Designing an antibody Fv against NhaP2

The target is the Pseudomonas K(+)/H(+) antiporter NhaP2, possibly just one domain of it: MFSQAPQRGLDLRFFGDFVLEGDAQLGAVSALYGLKLEGIDPDMPLSRFITQKVGGAPVVGDQVEWNNTIWTVAVMDGNKIGKVGVRFPEGSRPGPGLFL

The starting binder is an antibody Fv: VH: QVQLVQSGAEVKKPGSSVKVSCKASGGLSSVRYLSWVRQAPGQGLEWMGWINPNIRLANYAQKFQGRVIITADESSNTAYMELNSLKSEDTAVYYCAKGQDLINDGVIVYRNVAFAIWGQGTMVTVSS VL: DIVLTQTPLSLPVSLGDQASISCRSSQSLLHSNGNTYLHWYLQKPGQSPKLLIYKVSNRASGVPDRFSGSGSGTDFTLKISRVEAEDLGVYFCSQSARSSLTTFGAGTKLELK

The two are predicted to dock like this:
């Protein structure tokens, strides 16, 4: 059974350079990190976006790659993704705002 | 395309441990969801758990919680399944398996819920 | 928690027969995203399982058209329109709809009469 809380002994920084609320809207997330949001509802929560892409029910540790960026489910809140880690792969060249 | 190659057969005594390896050709860094499944002789398939090798986070089926340790080493492109306190009923073929990566509307999805790629299997025999 | 019950456990056939294998789930496999996470595998003697059908009815790459899957909710069927010798072996259904835990049916052995 996987819960919305991190597993015992897990540190949220394992999930990324930044940890976002699952309820954060994609428009706001994209603006914050200079990401392209093409053809996607900017009001869609990050939690719903990732859930729609992942097969099966999402669990802590699920990852997707979007905008050349790794998005990891860090905390579940019931059946909904509560927190998401954002990580830029080593050697990646994210937009300038992503490192400030 | 990833290929999974497992370590060779092992004969173990009750109470001991076994560590089976699964090497990902093409690299483990592209694998974010790798499962272990076992099959006792003449029996069905039993899912044991999975690991995301990128963050080295493993999740276990309740039956195996406390006895199984799933680990990964990206530098050697190898994942491991260690089963402790072996019993005769742990005699089985052990498989590593993963889904096929999918692109879904510009998003690469690593966890595919159907196992499209399997290792060749590792027979572990537990006998006195 | 989800139990998959396959019937029959053994299915003797002649080559060229149509074959039908049932898989029943103790709970609905319908996900809130509209997908149903029920899959089928074939395992030939001495081999690893091979994926045949994913998400009820989608054939995996390289799987012949004679294999088809159907069903919804809790009741699913794999059909083989004309059994060939290469189709003999054990068929497993599996699910991954709840808590990302995979479970398997006990298997159905397709064998010659």

Binder residues are marked HC (heavy chain) or LC (light chain) and numbered sequentially along each chain, not by an antibody scheme. Unmarked residues belong to the target.

The site runs from a helix bearing Q52, K53 and V54, through a loop from G55 to V60, into a strand from G61 to W66. CDR-H3 lies against the helix and strand, CDR-H2 meets the loop's end and the strand's beginning, and the light chain covers the loop.

All structures and outcomes here are computed predictions, and none has been measured. Each mutant is made from and compared with the baseline, the best design so far.

Mutant 1. The swap is HC G106A, at a CDR-H3 glycine that only grazes E65 and W66. Note on HC G106A: predicted binding goes down, and the baseline stands. The mutant cannot be placed reliably on the target. Glycine allows backbone angles that other residues resist, so even a methyl group may disturb the loop's shape.

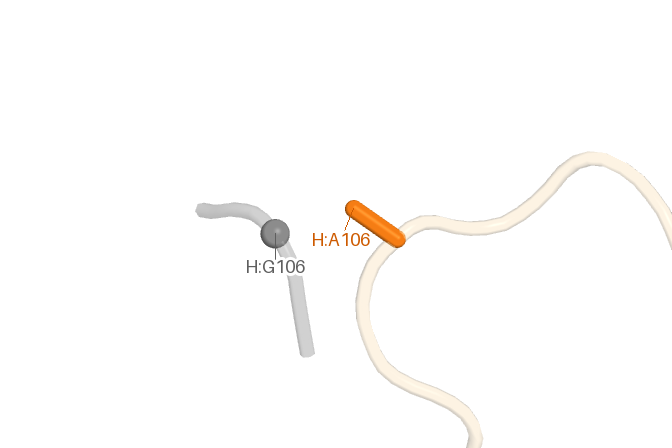
HC G106A, with no target residue near enough to draw; close-ups show old side chains in gray, new ones in orange and target residues in blue. Dashes in these pictures mark polar contacts in a single prediction; some don't hold up in repeat predictions, and the text doesn't count them.

Mutant 2. The swaps are HC N54D, HC Y110E, LC H31S and LC S99R. HC N54 has no lasting contact, while HC Y110 lies along Q63 to E65 and hydrogen-bonds to E65. LC H31 bonds to the G56 backbone, and LC S99 brushes F2 and A57. The predicted effect is roughly neutral for binding, so the baseline is kept. In a shifted pose, HC D54 bonds to Q63 and pairs with R87, LC S31 bonds to the G55 backbone, and LC R99 skims V54 and G55. HC E110 loses its hold, and the salt bridge from HC D105 to K53 disappears. Gains and losses may cancel.

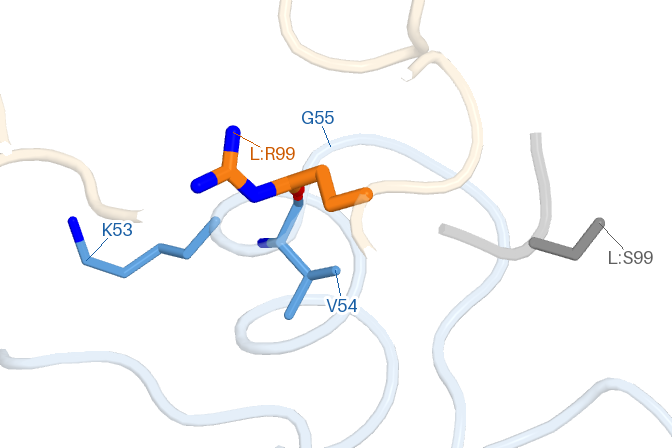
LC S99R beside target K53, V54 and G55, with the old binder laid onto the new pose.

Mutant 3. This combines HC R32L, HC N104D, HC I108V and LC S99N. HC I108 rests on E65 and pairs backbones with it. The other contacts are faint: HC R32 with Q63 and I70, HC N104 with Q52 and K53, and LC S99 with F2 and A57. So, mutant versus baseline: the mutant is predicted to bind far more weakly, and is dropped. No dependable pose emerges to show which swap matters.

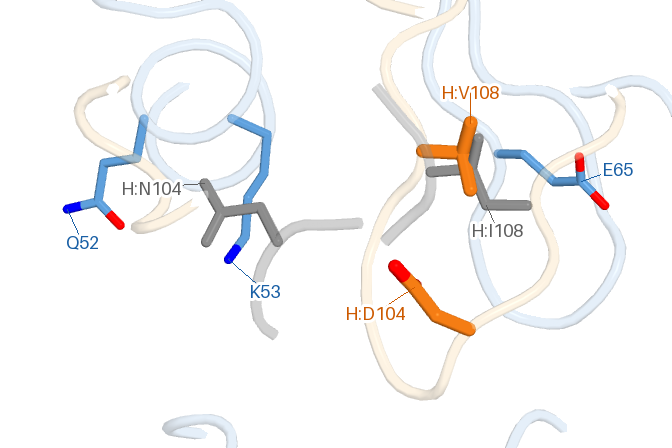
HC I108V and HC N104D with target Q52, K53 and E65.

Mutant 4. HC V109D replaces a CDR-H3 valine that leans on K53. Once it is made, the modelled interaction is severely undermined, and the baseline remains. The binding position becomes uncertain. Aspartate might seem a natural partner for lysine, but the valine probably uses the lysine's hydrocarbon stem, where burying a charge would be costly.

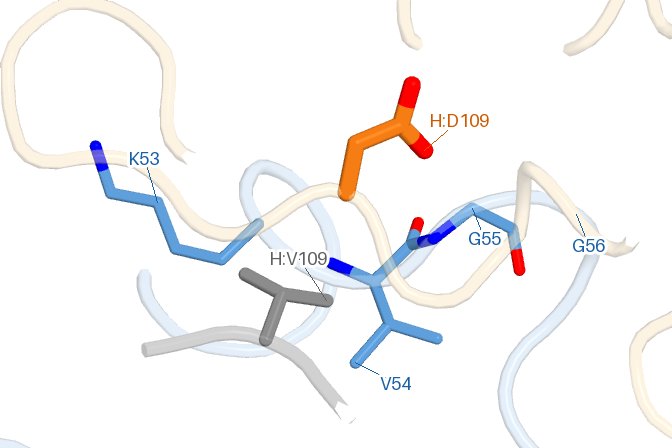
HC V109D with target K53 through G56, the mutant laid onto the baseline's pose.

Mutant 5. HC G106L returns to the glycine at the edge of E65 and W66. Annotation: strongly affinity-reducing in the prediction, so glycine stays. Again there is no trustworthy pose. Leucine fares worse than alanine, suggesting that this bend needs glycine's flexibility and has little room for bulk.

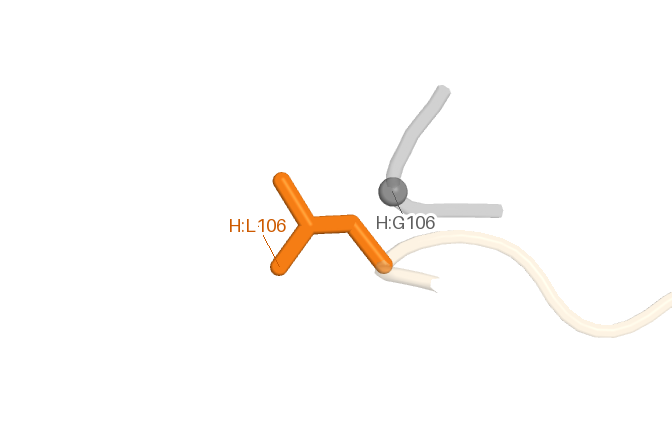
HC G106L, with no target residue within drawing range.

Mutant 6. HC R111A shortens a CDR-H3 arginine that touches V54, bonds to the A57 backbone and forms a salt bridge with D62. Note on HC R111A: predicted binding goes up, and this becomes the baseline. Alanine gives up the polar bonds but still touches V54 and D62, while HC I55 gains contact with G61 and HC V109 with V64. The arginine's bulk may have cost more in fit than its bonds repaid.

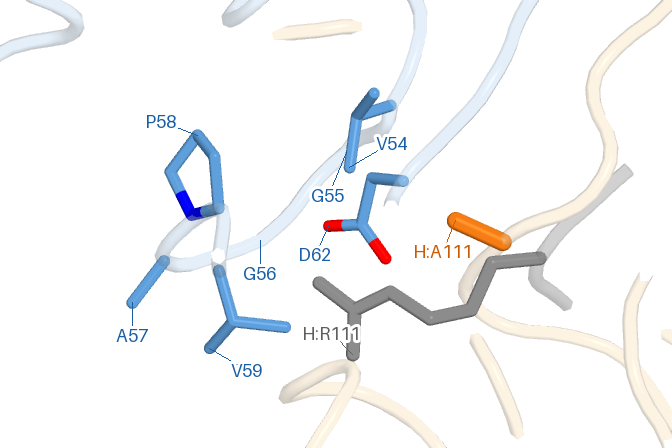
HC R111A with target V54 through V59 and D62.

Mutant 7. LC N33I changes a CDR-L1 asparagine that sits against Q52 and bonds to its backbone. The computed effect is highly unfavorable for binding, and the swap is discarded. Isoleucine meets T51 and G55 instead, the pose moves, and HC N52 loses its bond to the G61 backbone. The helix end probably needs a hydrogen-bonding partner, which a hydrocarbon side chain cannot provide.

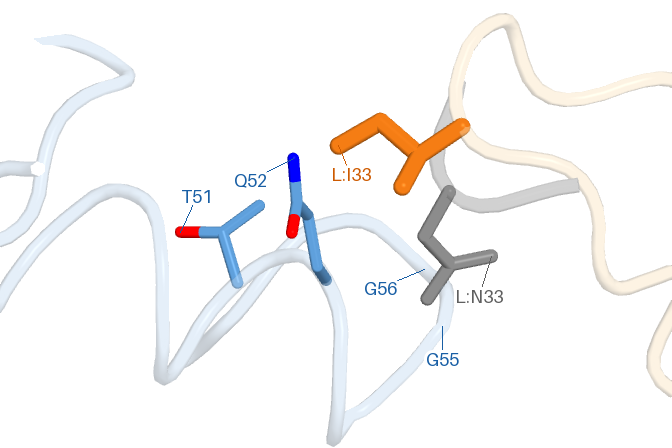
LC N33I with target T51, Q52, G55 and G56, the old binder laid onto the new pose.

Mutant 8. LC Y37N replaces a CDR-L1 tyrosine resting on G55. Set against the baseline, the mutant is expected to bind more weakly, so tyrosine is retained. Asparagine makes no lasting contact, and although HC I55 gains T72, HC Y110 loses V64 and HC A111 loses V54. A broad ring likely suits the exposed backbone at this glycine better than a short amide does.

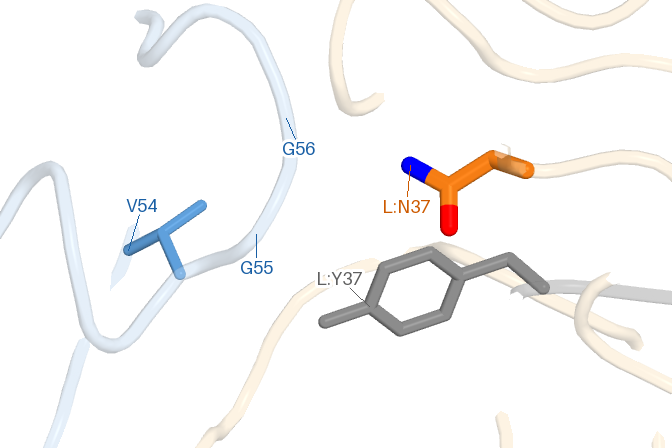
LC Y37N with target V54, G55 and G56.

Mutant 9. HC D105W replaces the CDR-H3 aspartate that forms a salt bridge with K53. Once it is made, the predicted interaction is badly undermined, leaving the baseline unchanged. No reliable pose is found. Losing the charge pair and adding a bulky ring could both contribute.

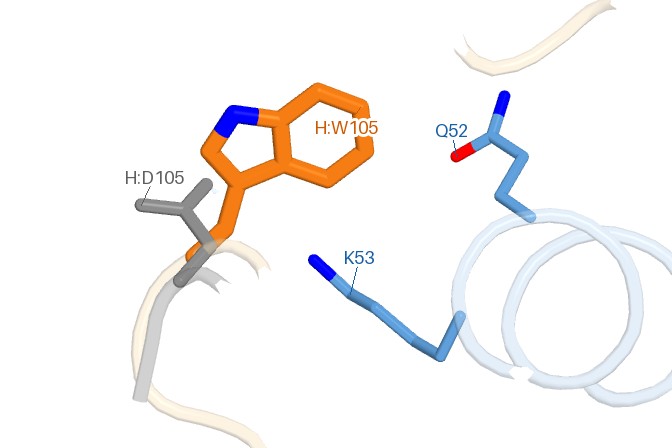
HC D105W with target Q52 and K53.

Mutant 10. HC N104K alters the neighboring asparagine, which in this baseline bonds to the K53 backbone. Annotation: sharply affinity-reducing, as modelled, and not carried forward. The mutant has no settled placement. Lysine would bring positive charge near K53, but aspartate here also belonged to a losing mutant, so the short neutral amide may be what fits.

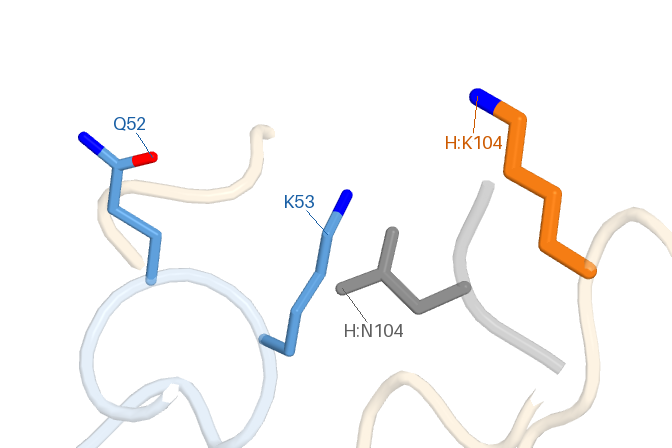
HC N104K with target Q52 and K53, the mutant laid onto the baseline's pose.

Mutant 11. LC H31G removes a CDR-L1 histidine that covers G55 and G56 and bonds to the G56 backbone. Note on LC H31G: predicted binding rises, giving a new baseline. Glycine hardly reaches G55, but LC S32 now pairs backbones with G55, and LC Y37 bonds to the V54 backbone. Removing the ring probably lets the two loops settle closer.

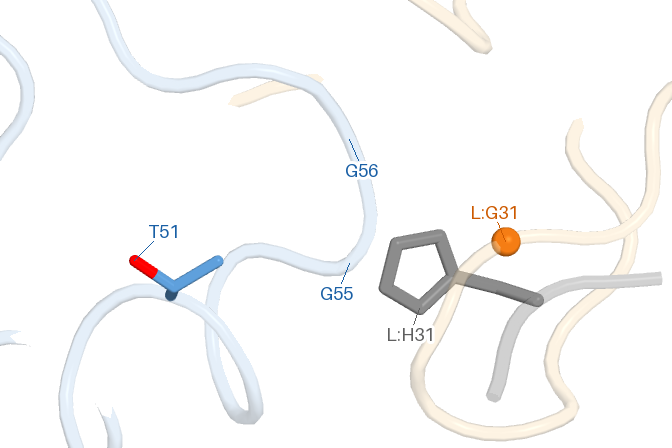
LC H31G with target T51, G55 and G56.

Mutant 12. The swaps are HC W50Y, HC D105Y, LC S32Q and LC N33A. HC W50 lightly touches V59, G61 and D62, and HC D105 pairs with K53. LC S32 bonds to the G55 backbone, and LC N33 to those of Q52 and K53. The predicted effect is very unfavorable for binding, and none is kept. In an altered pose, HC Y50 only skims V60, and HC Y105 contacts K53 without a salt bridge. LC Q32 reaches T51 and keeps the backbone pairing with G55, while LC A33 touches Q52 with no hydrogen bonds. The lost polar links echo mutants 7 and 9, though no swap is isolated here.

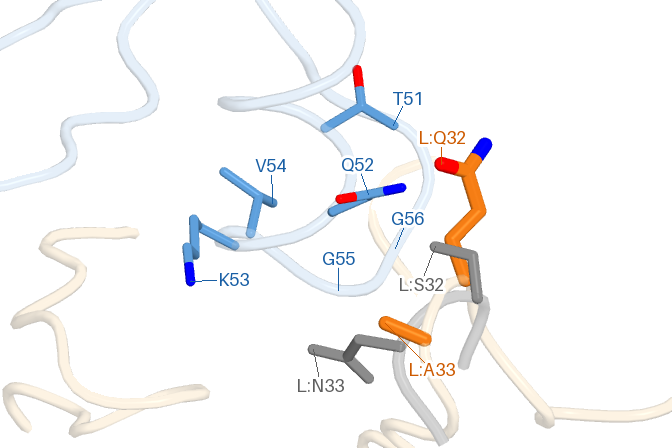
LC S32Q and LC N33A with target T51 through G56.

Mutant 13. This combines HC N52R, LC Y37F, LC A97L and LC S100D. HC N52 bonds to Q63 and the G61 backbone, and LC Y37 rests on G55 and bonds to the V54 backbone. LC A97 brushes G56 and A57, and LC S100 brushes V59. So, mutant versus baseline: the mutant is predicted to bind tighter, and all four swaps go forward. HC R52 keeps the G61 bond, lies against Q63 and adds a salt bridge to D62. LC F37 covers G55 and G56, LC L97 pairs backbones with A57, and LC D100 rests on V59. Pairing D62 and covering the loop more closely may both help, but the credit cannot be divided.

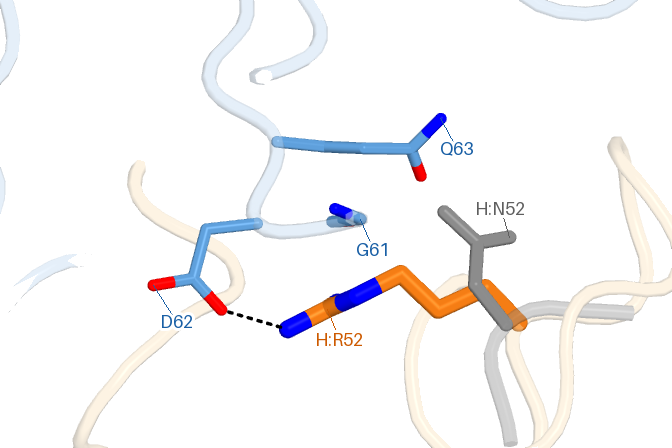
HC N52R with target G61, D62 and Q63.

Mutant 14. The swaps are HC R32L, HC R56L, HC L57Y and LC G31Q. HC L57 nestles against P6, F14 and V60. The rest make glancing contact: HC R32 with Q63, E65 and I70, HC R56 with F14, and LC G31 with G55. Once these are made, the computed interaction is greatly undermined, and the baseline holds. HC L32 has no stable contact, the HC L56 backbone bonds to Q7, and HC Y57 meets A5, L10, V60 and G61. LC Q31 touches G56, while LC S32 loses its backbone pairing with G55. Renewed bulk at LC 31 may reverse the gain of mutant 11, although any of the swaps could contribute.

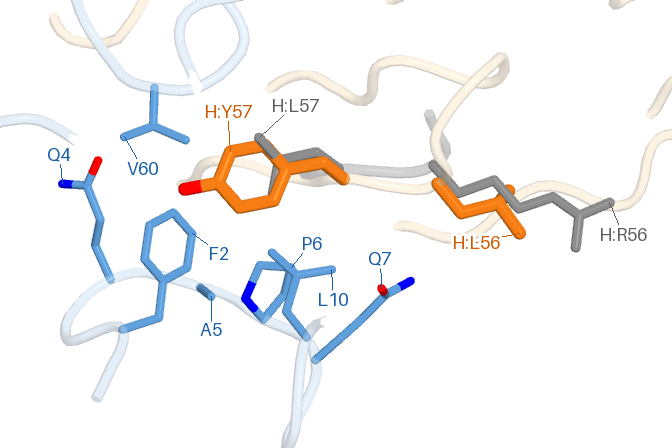
HC L57Y and HC R56L with target F2, Q4 through Q7, L10 and V60.

The best design overall is mutant 13, carrying HC N52R, HC R111A, LC H31G, LC Y37F, LC A97L and LC S100D. Its interface is modelled with confidence, and it is predicted to bind far better than the start.

Final sequence: VH: QVQLVQSGAEVKKPGSSVKVSCKASGGLSSVRYLSWVRQAPGQGLEWMGWIRPNIRLANYAQKFQGRVIITADESSNTAYMELNSLKSEDTAVYYCAKGQDLINDGVIVYANVAFAIWGQGTMVTVSS VL: DIVLTQTPLSLPVSLGDQASISCRSSQSLLGSNGNTFLHWYLQKPGQSPKLLIYKVSNRASGVPDRFSGSGSGTDFTLKISRVEAEDLGVYFCSQSLRSDLTTFGAGTKLELK

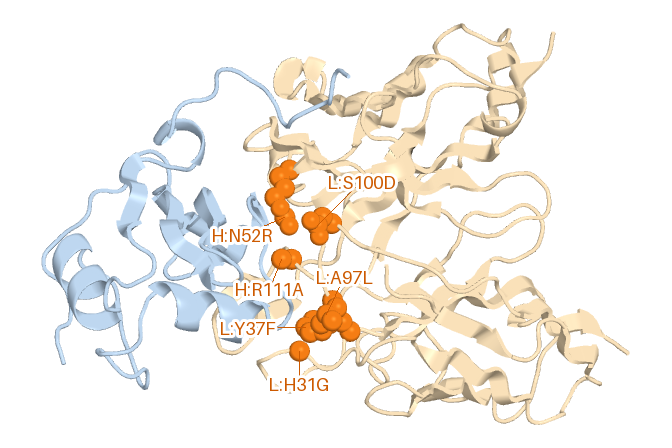
The whole final complex, with the target pale blue, the binder pale orange and side chains that differ from the start as orange spheres.

At the target's helix, the predictions favor an acid at HC 105 for K53, neutral amides at HC 104 and LC 33 for the backbone, and nonpolar valines at HC 107 and HC 109. Along the strand, HC I108 and HC Y110 pair with the backbone, and HC L57 covers a nearby hydrophobic patch. D62 is paired with arginine at HC 52, though that swap was tested only in a group.

Around V54 and the glycine-rich loop, the predictions favor close approach: alanine at HC 111, glycine at LC 31 and an aromatic ring at LC 37. They disfavor side chains at HC 106, charge at HC 104 or HC 109, aromatic replacements for HC D105, and nonpolar replacements for LC N33.